Mutations in a nanobody designed against SepF

The target was cell division protein SepF from Mycoplasmatota, with the sequence: MAKNKKAFDRVEFVLFNDDIDVLKTADKLLEGRPLIVNFEEFDKIEANKILTFLSGVIYALDGEIEQIQDKIFLFATKEDYKDGSLRKFVREHKE

The starting nanobody, numbered sequentially along the chain, was: QVQLQESGGGLVQAGGSLRLSCAASGSDSSIIEGGWYRQAPGKQREFVAISAGTLTFYAGSVKGRFTISRDNAKNTVYLQMNSLEPEDTAVYYCNVGIDRKRYWGQGTQVTVSA

Structure prediction before any mutation:
């Protein structure tokens, strides 16, 4: 049996900035990669537009969004949450 | 023009420590997110550590041994690496988000001998 890779170990960090394509970010979610997305470089209006779009994507995947800090969010599916690693991480860093 | 200067790599025996530094120049803006990645020969580049806001996050293989920090006054990201093992041997790359863009360092070699 291969070493179990926890959902947390598959997380990709995405800092939204001028170089990031929102559709490619959504593709990562569609491929089953949990994401921690940082909107700190965006104002509230810009961040909410992107957050709203990605929320629809994660909803379609039977997933949820969890806010870790003011502008930092975890996007993951219910399947990813099953091993508890993501929930533990959020609990340790939630503000 | 943002430029990154990496330093602190080298050869160390197992059990030893190194401190990597990555200083950003060419911008008045602070680093928003700083991270370290590594690539061993024949392997894909892998995540090591990241500092974003007050959040720090580590790959499972380095948690407890490595500590990432930032000094925004010096616009520098650090990686303190303790209890080094031969499996930590890799080229280490810093990665920073600054001025709404992401930049990669050129890489610094870390070699851990038995």
């Amino acid at each position: 049996m291969a070493k179990n890779k926890k959902a947390f170990d598959r997380v990709e960090f995405v800092l939204f900035n001028d170089d990031i394509d929102v559709l490619k970010t959504a593709d990562k979610l569609l491929e089953g990669r949990p994401l921690i997305v940082n909107f700190e470089e965006f104002d509230k209006i810009e961040a909410n537009k992107i957050l709203t779009f990605l929320s629809g994507v994660i909803y379609a995947l039977d997933g949820e969004i969890e806010q870790i800090q003011d502008k930092i969010f975890l996007f993951a599916t219910k399947e990813d949450y099953k091993d508890g690693s993501l929930r533990k991480f959020v609990r340790e860093h939630k503000e | 023009q943002v430029q990154l200067q990496e330093s602190g790599g080298g050869l160390v025996q197992a059990g030893g420590s190194l401190r990597l530094s990555c200083a950003a120049s060419g911008s008045d803006s602070s680093i928003i997110e700083g991270g370290w990645y590594r690539q061993a020969p024949g392997k894909q580049r892998e995540f090591v550590a990241i500092s974003a806001g007050t959040l720090t996050f580590y790959a499972g293989s380095v948690k407890g041994r490595f500590t990432i920090s930032r000094d925004n006054a010096k616009n520098t990201v650090y990686l303190q690496m303790n209890s080094l093992e031969p499996e930590d041997t890799a080229v280490y790359y810093c990665n920073v988000g600054i001025d709404r863009k992401r930049y990669w360092g050129q890489g610094t070699q870390v070699t851990v001998s038995a």

All structures and binding outcomes below were predicted by computation, and none was measured experimentally.

Compared with the starting design, A52I/F57I was computed to favor binding. In the binder's CDR2, Ala52 had only grazed the target, whereas Ile52 rested against target Asn38 and Ile72. Ile57 kept the contacts of Phe57 with target Phe13 and Phe89 and added Phe8, although binder Thr56 lost its backbone hydrogen bond to His93. Better nonpolar packing probably explained the gain, and this mutant became the incumbent.

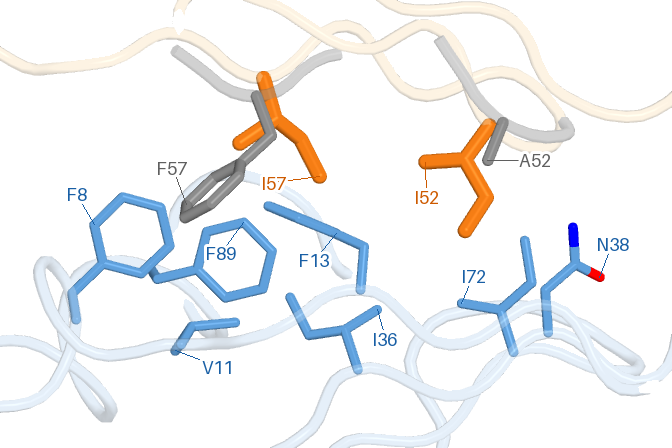
A52I and F57I near target Phe8, Phe13, Asn38, Ile72 and Phe89, with old side chains in gray, new ones in orange and target residues in blue. These views use one predicted model apiece and draw its polar contacts as dashes; the text goes by what most predictions agree on, which may be fewer bonds.

E33W/T54I gave a far worse predicted binder than the incumbent. Glu33 in CDR1 had lain against target Leu15 and hydrogen-bonded to Asn38, while Thr54 in CDR2 had hydrogen-bonded to target Gln69. The mutant could not be placed reliably on the target, possibly because bulkier, hydrophobic side chains left those polar partners unsatisfied.

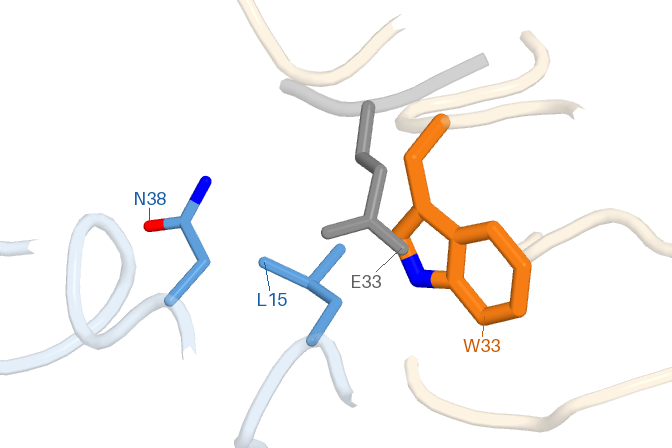
E33W beside target Leu15 and Asn38.

Predicted engagement of the target fell sharply with E33L/I50V. Leucine could not reproduce the hydrogen bond from Glu33 to target Asn38, and valine shortened the CDR2 side chain that had met target Phe13. No dependable binding mode emerged. This again suggested a need for a polar group at position 33, although the contribution of Val50 could not be separated.

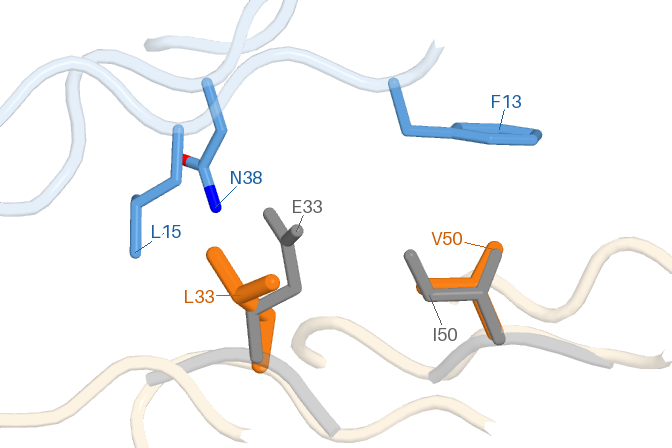
E33L and I50V, overlaid on the incumbent's pose, with target Phe13, Leu15 and Asn38.

When I98Y/R102W was introduced, the nanobody was predicted to bind much worse. Both CDR3 residues had been peripheral, Ile98 brushing target Glu41 and Arg102 skirting Phe13, Val14, Leu15, Asn17 and Asp19. The mutant's placement was uncertain. Large rings may have crowded the interface or reshaped the loop, but the slight original contacts did not explain so large a loss.

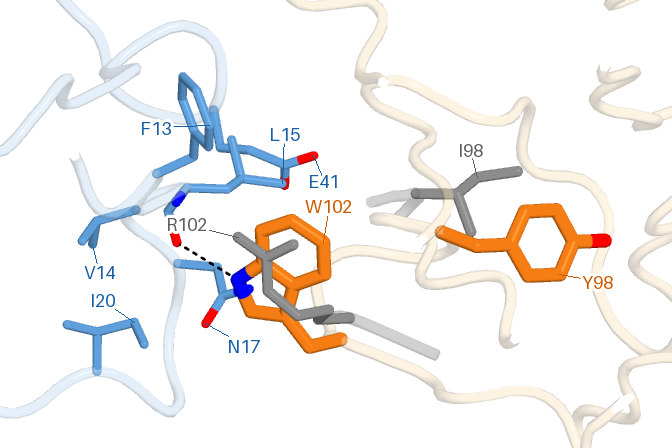
I98Y and R102W near target Phe13, Leu15, Asn17 and Glu41.

L55E/D99L greatly weakened the modelled interaction, leaving no trustworthy complex. Leu55 in CDR2 had nestled against target Ile68, Gln69 and His93, where a carboxylate would probably be costly to bury. Asp99 in CDR3 had bonded to target Glu41 through its backbone, so any harm from leucine there may have been indirect, through loop shape.

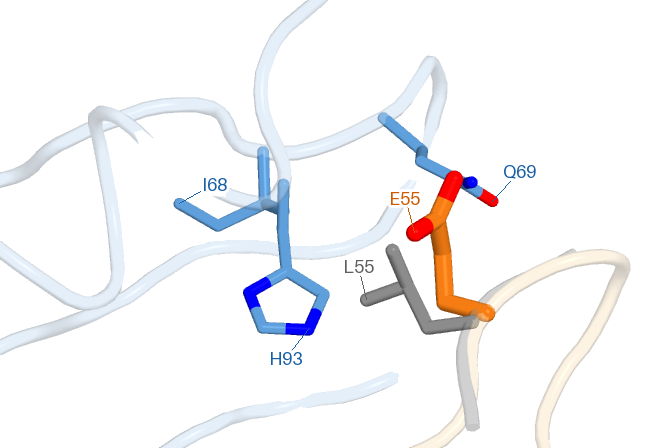
L55E, overlaid on the incumbent's pose, with target Ile68, Gln69 and His93.

Relative to the incumbent, I50R/G97K was computed to be strongly unfavorable for binding. Ile50 had supplied a nonpolar surface for target Phe13, and Gly97 in CDR3 had lain just within reach of target Leu15. No convincing arrangement was found for the mutant, perhaps because both mutations brought positive charges to a hydrophobic patch.

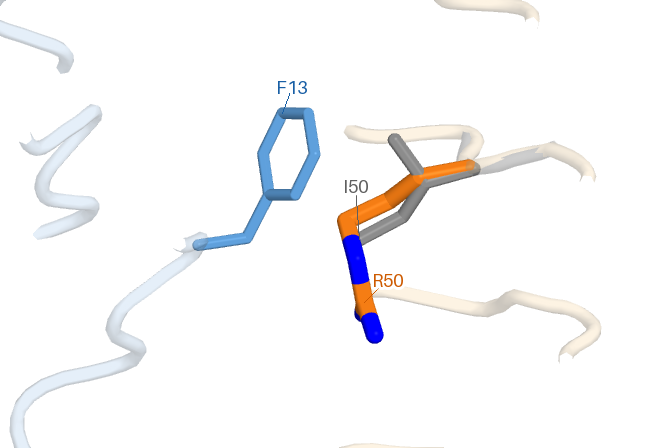
I50R, overlaid on the incumbent's pose, with target Phe13.

I32P/L55I produced essentially no change in predicted binding. Pro32 in CDR1 retained the contacts of Ile32 with target Glu40 and Glu41 and added Leu15, while Ile55 kept those of Leu55 and added target Phe89. Elsewhere, binder Ile52 reached Phe13, Arg100 met Asn17 and Lys101 formed a salt bridge with Asp19. The extra contacts brought no net advantage, and the incumbent was retained.

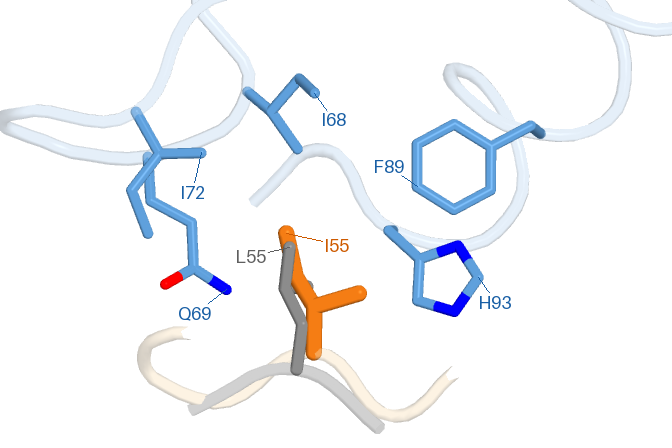
L55I among target Ile68, Gln69, Ile72, Phe89 and His93.

Modelled engagement of the target remained about the same with L55I/I98L. Ile55 again added target Phe89, and Leu98, like Ile98, only skimmed target Glu41. The contacts of binder Ile52 with Phe13 and Lys101 with Asp19 reappeared. Leucine and isoleucine, alike in size and hydrophobicity, seemed interchangeable at these positions, and neither mutation was kept.

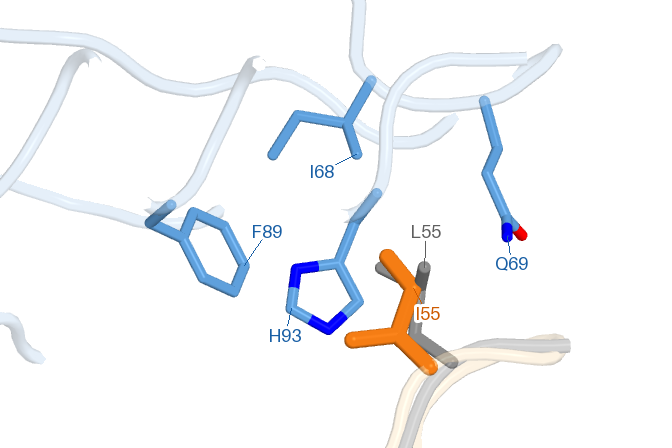
L55I beside target Ile68, Gln69, Phe89 and His93.

With I57V/Y58W, the nanobody was expected to bind less well. In CDR2, Val57 still met target Phe8, Phe13 and Phe89, but Trp58 had no persistent contact where Tyr58 had grazed Phe8. Binder Ile52 gained Phe13. These small changes did not clearly explain the loss, though valine may have filled the aromatic cluster less completely than isoleucine.

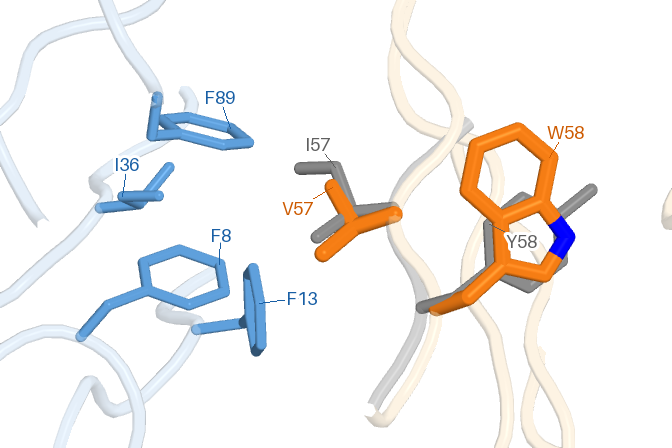
I57V and Y58W near target Phe8, Phe13, Ile36 and Phe89.

I32V/D99S strengthened the predicted interaction. Val32 lay against target Leu15 and Glu41 instead of Glu40 and Glu41, and Ser99 preserved the backbone hydrogen bond to Glu41. Binder Lys101 paired with Asp19, but it had also done so in the neutral mutants. Removing a negative charge near the target's acidic loops may have helped, although neither mutation was tested alone. Both were carried forward.

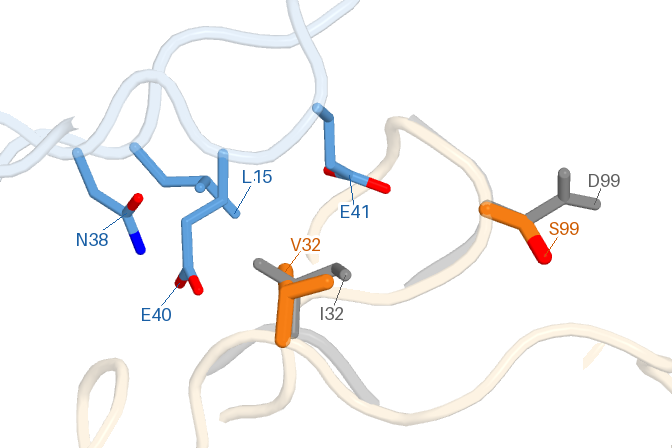
I32V and D99S near target Leu15, Asn38, Glu40 and Glu41.

Against the new incumbent, L55P/Y58I was computed to be highly detrimental to binding. Leu55 had contacted target Ile68, Gln69 and His93, whereas Tyr58 had been marginal, and the mutant had no well-defined position on the target. Proline offers less reach than leucine and constrains the backbone, so it may have distorted CDR2, although Ile58 could also have contributed.

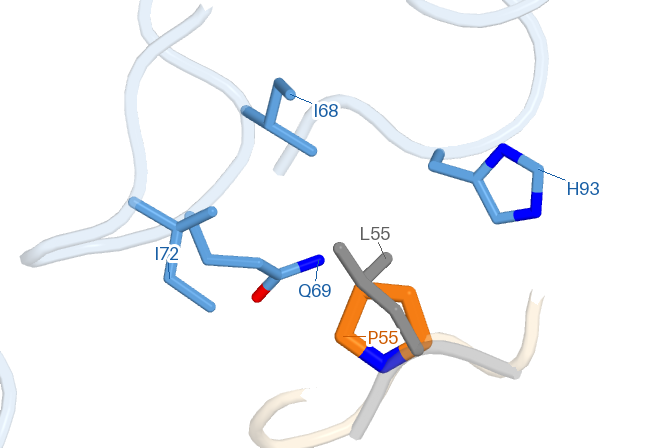
L55P beside target Ile68, Gln69, Ile72 and His93.

R100H/K101S yielded a worse predicted binder. Arg100 in CDR3 had lain against target Asp18, Glu41 and Phe42, with a salt bridge and a main-chain hydrogen bond to Asp18 and further hydrogen bonds to Glu41. His100 retained only contact with Glu41 and backbone hydrogen bonds to Asn17 and Glu41. Ser101 lost the salt bridge from Lys101 to Asp19. The acidic surface appeared to prefer long, positively charged side chains.

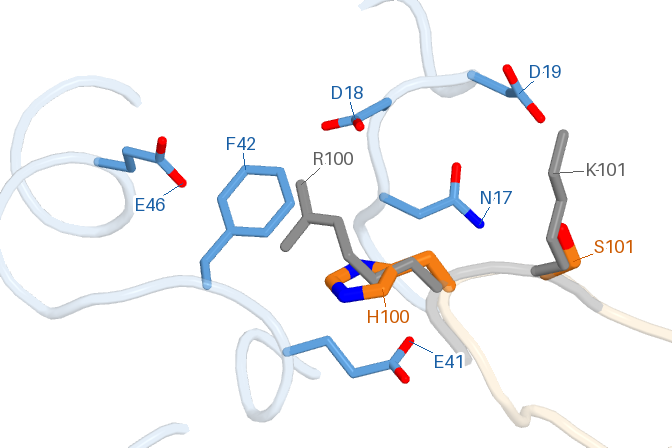
R100H and K101S near target Asn17, Asp18, Asp19, Glu41, Phe42 and Glu46.

Predicted engagement of the target increased with G53S/R102S. Gly53 in CDR2 and Arg102 in CDR3 had made only glancing contacts. Ser53 hydrogen-bonded to target Gln69, although binder Thr54 lost its backbone bond to that residue. Ser102 hydrogen-bonded to target Asn17 and, through its backbone, to Asp19. Small polar side chains apparently turned loose proximity into specific bonds, and the mutant became the incumbent.

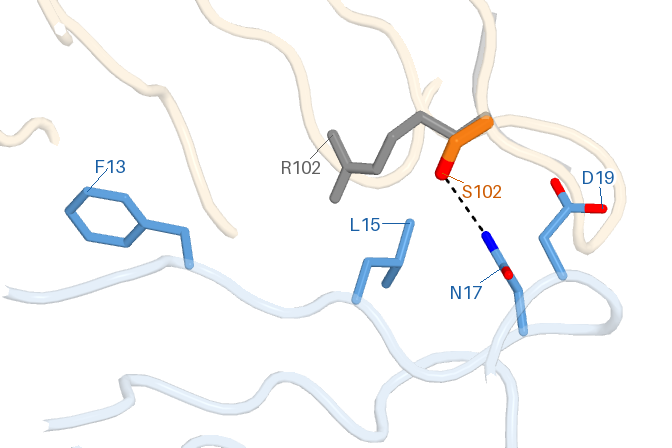
R102S beside target Phe13, Leu15, Asn17 and Asp19.

When I50W/R100S was made, the nanobody was predicted to bind worse. Trp50 contacted target Leu15 as well as Phe13, but Ser100 kept only a hydrogen bond to the Glu41 backbone from the arginine's network. Binder Glu33 gained packing with Asn38, and framework Tyr37 and Arg45 bonded to target Phe13 and Glu12, respectively. Meanwhile, binder Ile52, Lys101 and Ser102 lost contacts with Phe13, Asp19 and Asn17, respectively. The gains seemingly could not make up for the weakened CDR3 attachment.

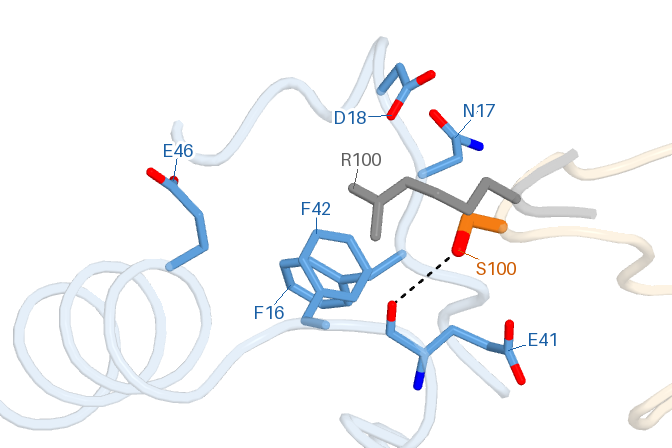
R100S near target Asn17, Asp18, Glu41, Phe42 and Glu46.

E33Q/S53K enhanced the modelled interaction. Gln33 preserved the contact with target Leu15 and the hydrogen bond to Asn38 while shedding a negative charge. Lys53 gave up the serine's bond to target Gln69 but lay along Glu40 and Ile72 and hydrogen-bonded to the Asp70 backbone. Binder Ile52 lost contact with Phe13. The lysine's reach and a more positive charge near acidic residues may both have helped, and the pair was adopted.

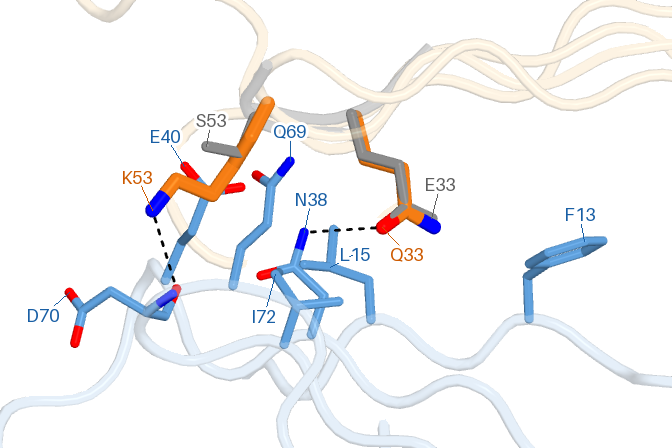
E33Q and S53K near target Leu15, Asn38, Glu40, Gln69, Asp70 and Ile72.

Compared with this incumbent, R100T/S102A was computed to impair binding severely. Thr100 made only a backbone hydrogen bond to target Asn17, forfeiting the arginine's interactions, including salt bridges to Asp18 and Glu46. Ala102, lacking a hydroxyl, kept neither bond made by Ser102. Binder Lys101 lost contact with Asp19, while Val32 gained Leu15. The likeliest cause was the loss of most of the polar anchoring of CDR3.

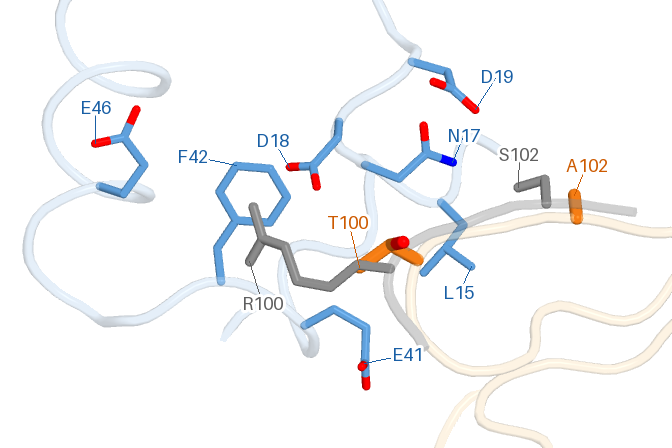
R100T and S102A near target Asn17, Asp18, Asp19, Glu41, Phe42 and Glu46.

Q33S/K53R gave a much worse predicted binder. Ser33 only brushed target Leu15 and no longer bonded to Asn38. Arg53 kept the hydrogen bond to the target's Asp70 backbone but lost the lysine's packing against Glu40 and Ile72. Since both mutations preserved charge, side-chain length and shape probably accounted for the loss.

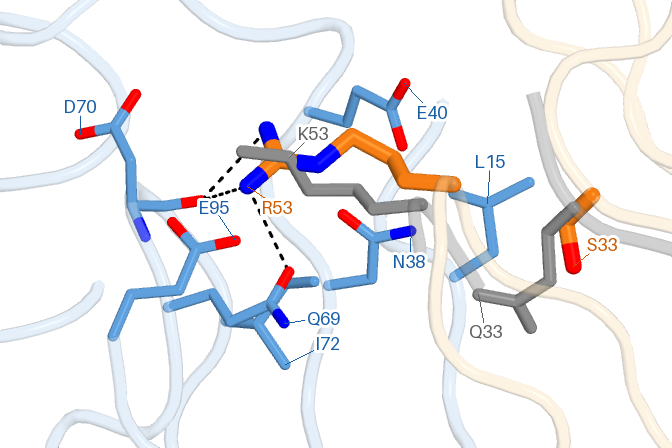
Q33S and K53R near target Leu15, Asn38, Glu40, Asp70 and Ile72.

The best design overall carried I32V/E33Q/A52I/G53K/F57I/D99S/R102S. It had a confidently modelled interface and was predicted to bind far better than the starting nanobody. Its sequence was: QVQLQESGGGLVQAGGSLRLSCAASGSDSSIVQGGWYRQAPGKQREFVAISIKTLTIYAGSVKGRFTISRDNAKNTVYLQMNSLEPEDTAVYYCNVGISRKSYWGQGTQVTVSA

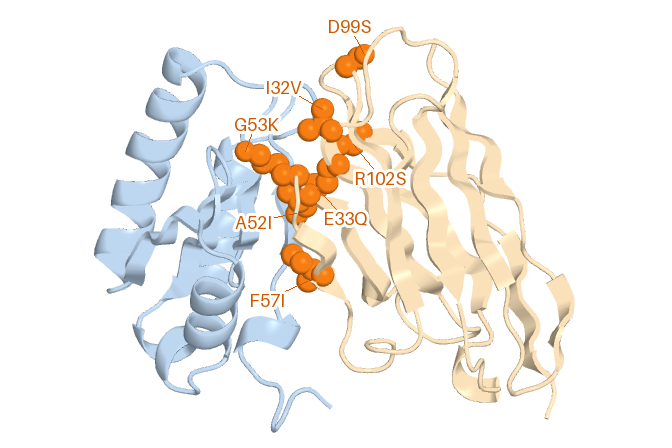
The final complex, with the target in pale blue, the binder in pale orange and side chains that differ from the start as orange spheres.

Because mutations were made in pairs, preferences at single positions remained inferences. On the target's hydrophobic surface, the predictions favored nonpolar binder residues: framework Phe47 and Ile50 against Phe13, Ile52 against Ile72 and Asn38, leucine or isoleucine at 55 against Ile68, and Ile57 among Phe8, Phe13 and Phe89. Around that surface they favored a polar side chain at 33 long enough to reach Asn38, as in glutamine, together with Lys53 for the Asp70 backbone and Thr54 for Gln69.

At the target's acidic loops, the predictions favored binder Arg100 for Asp18, Glu41 and the nearby helical Glu46, Lys101 beside Asp19, Ser102 for Asn17, and the compact Val32 and uncharged Ser99 beside Glu41. They disfavored mutants that replaced Arg100, put a hydrophobic or short residue at 33, brought charge to 50, 55 or 97, placed proline at 55, or added large aromatic rings at 98 and 102.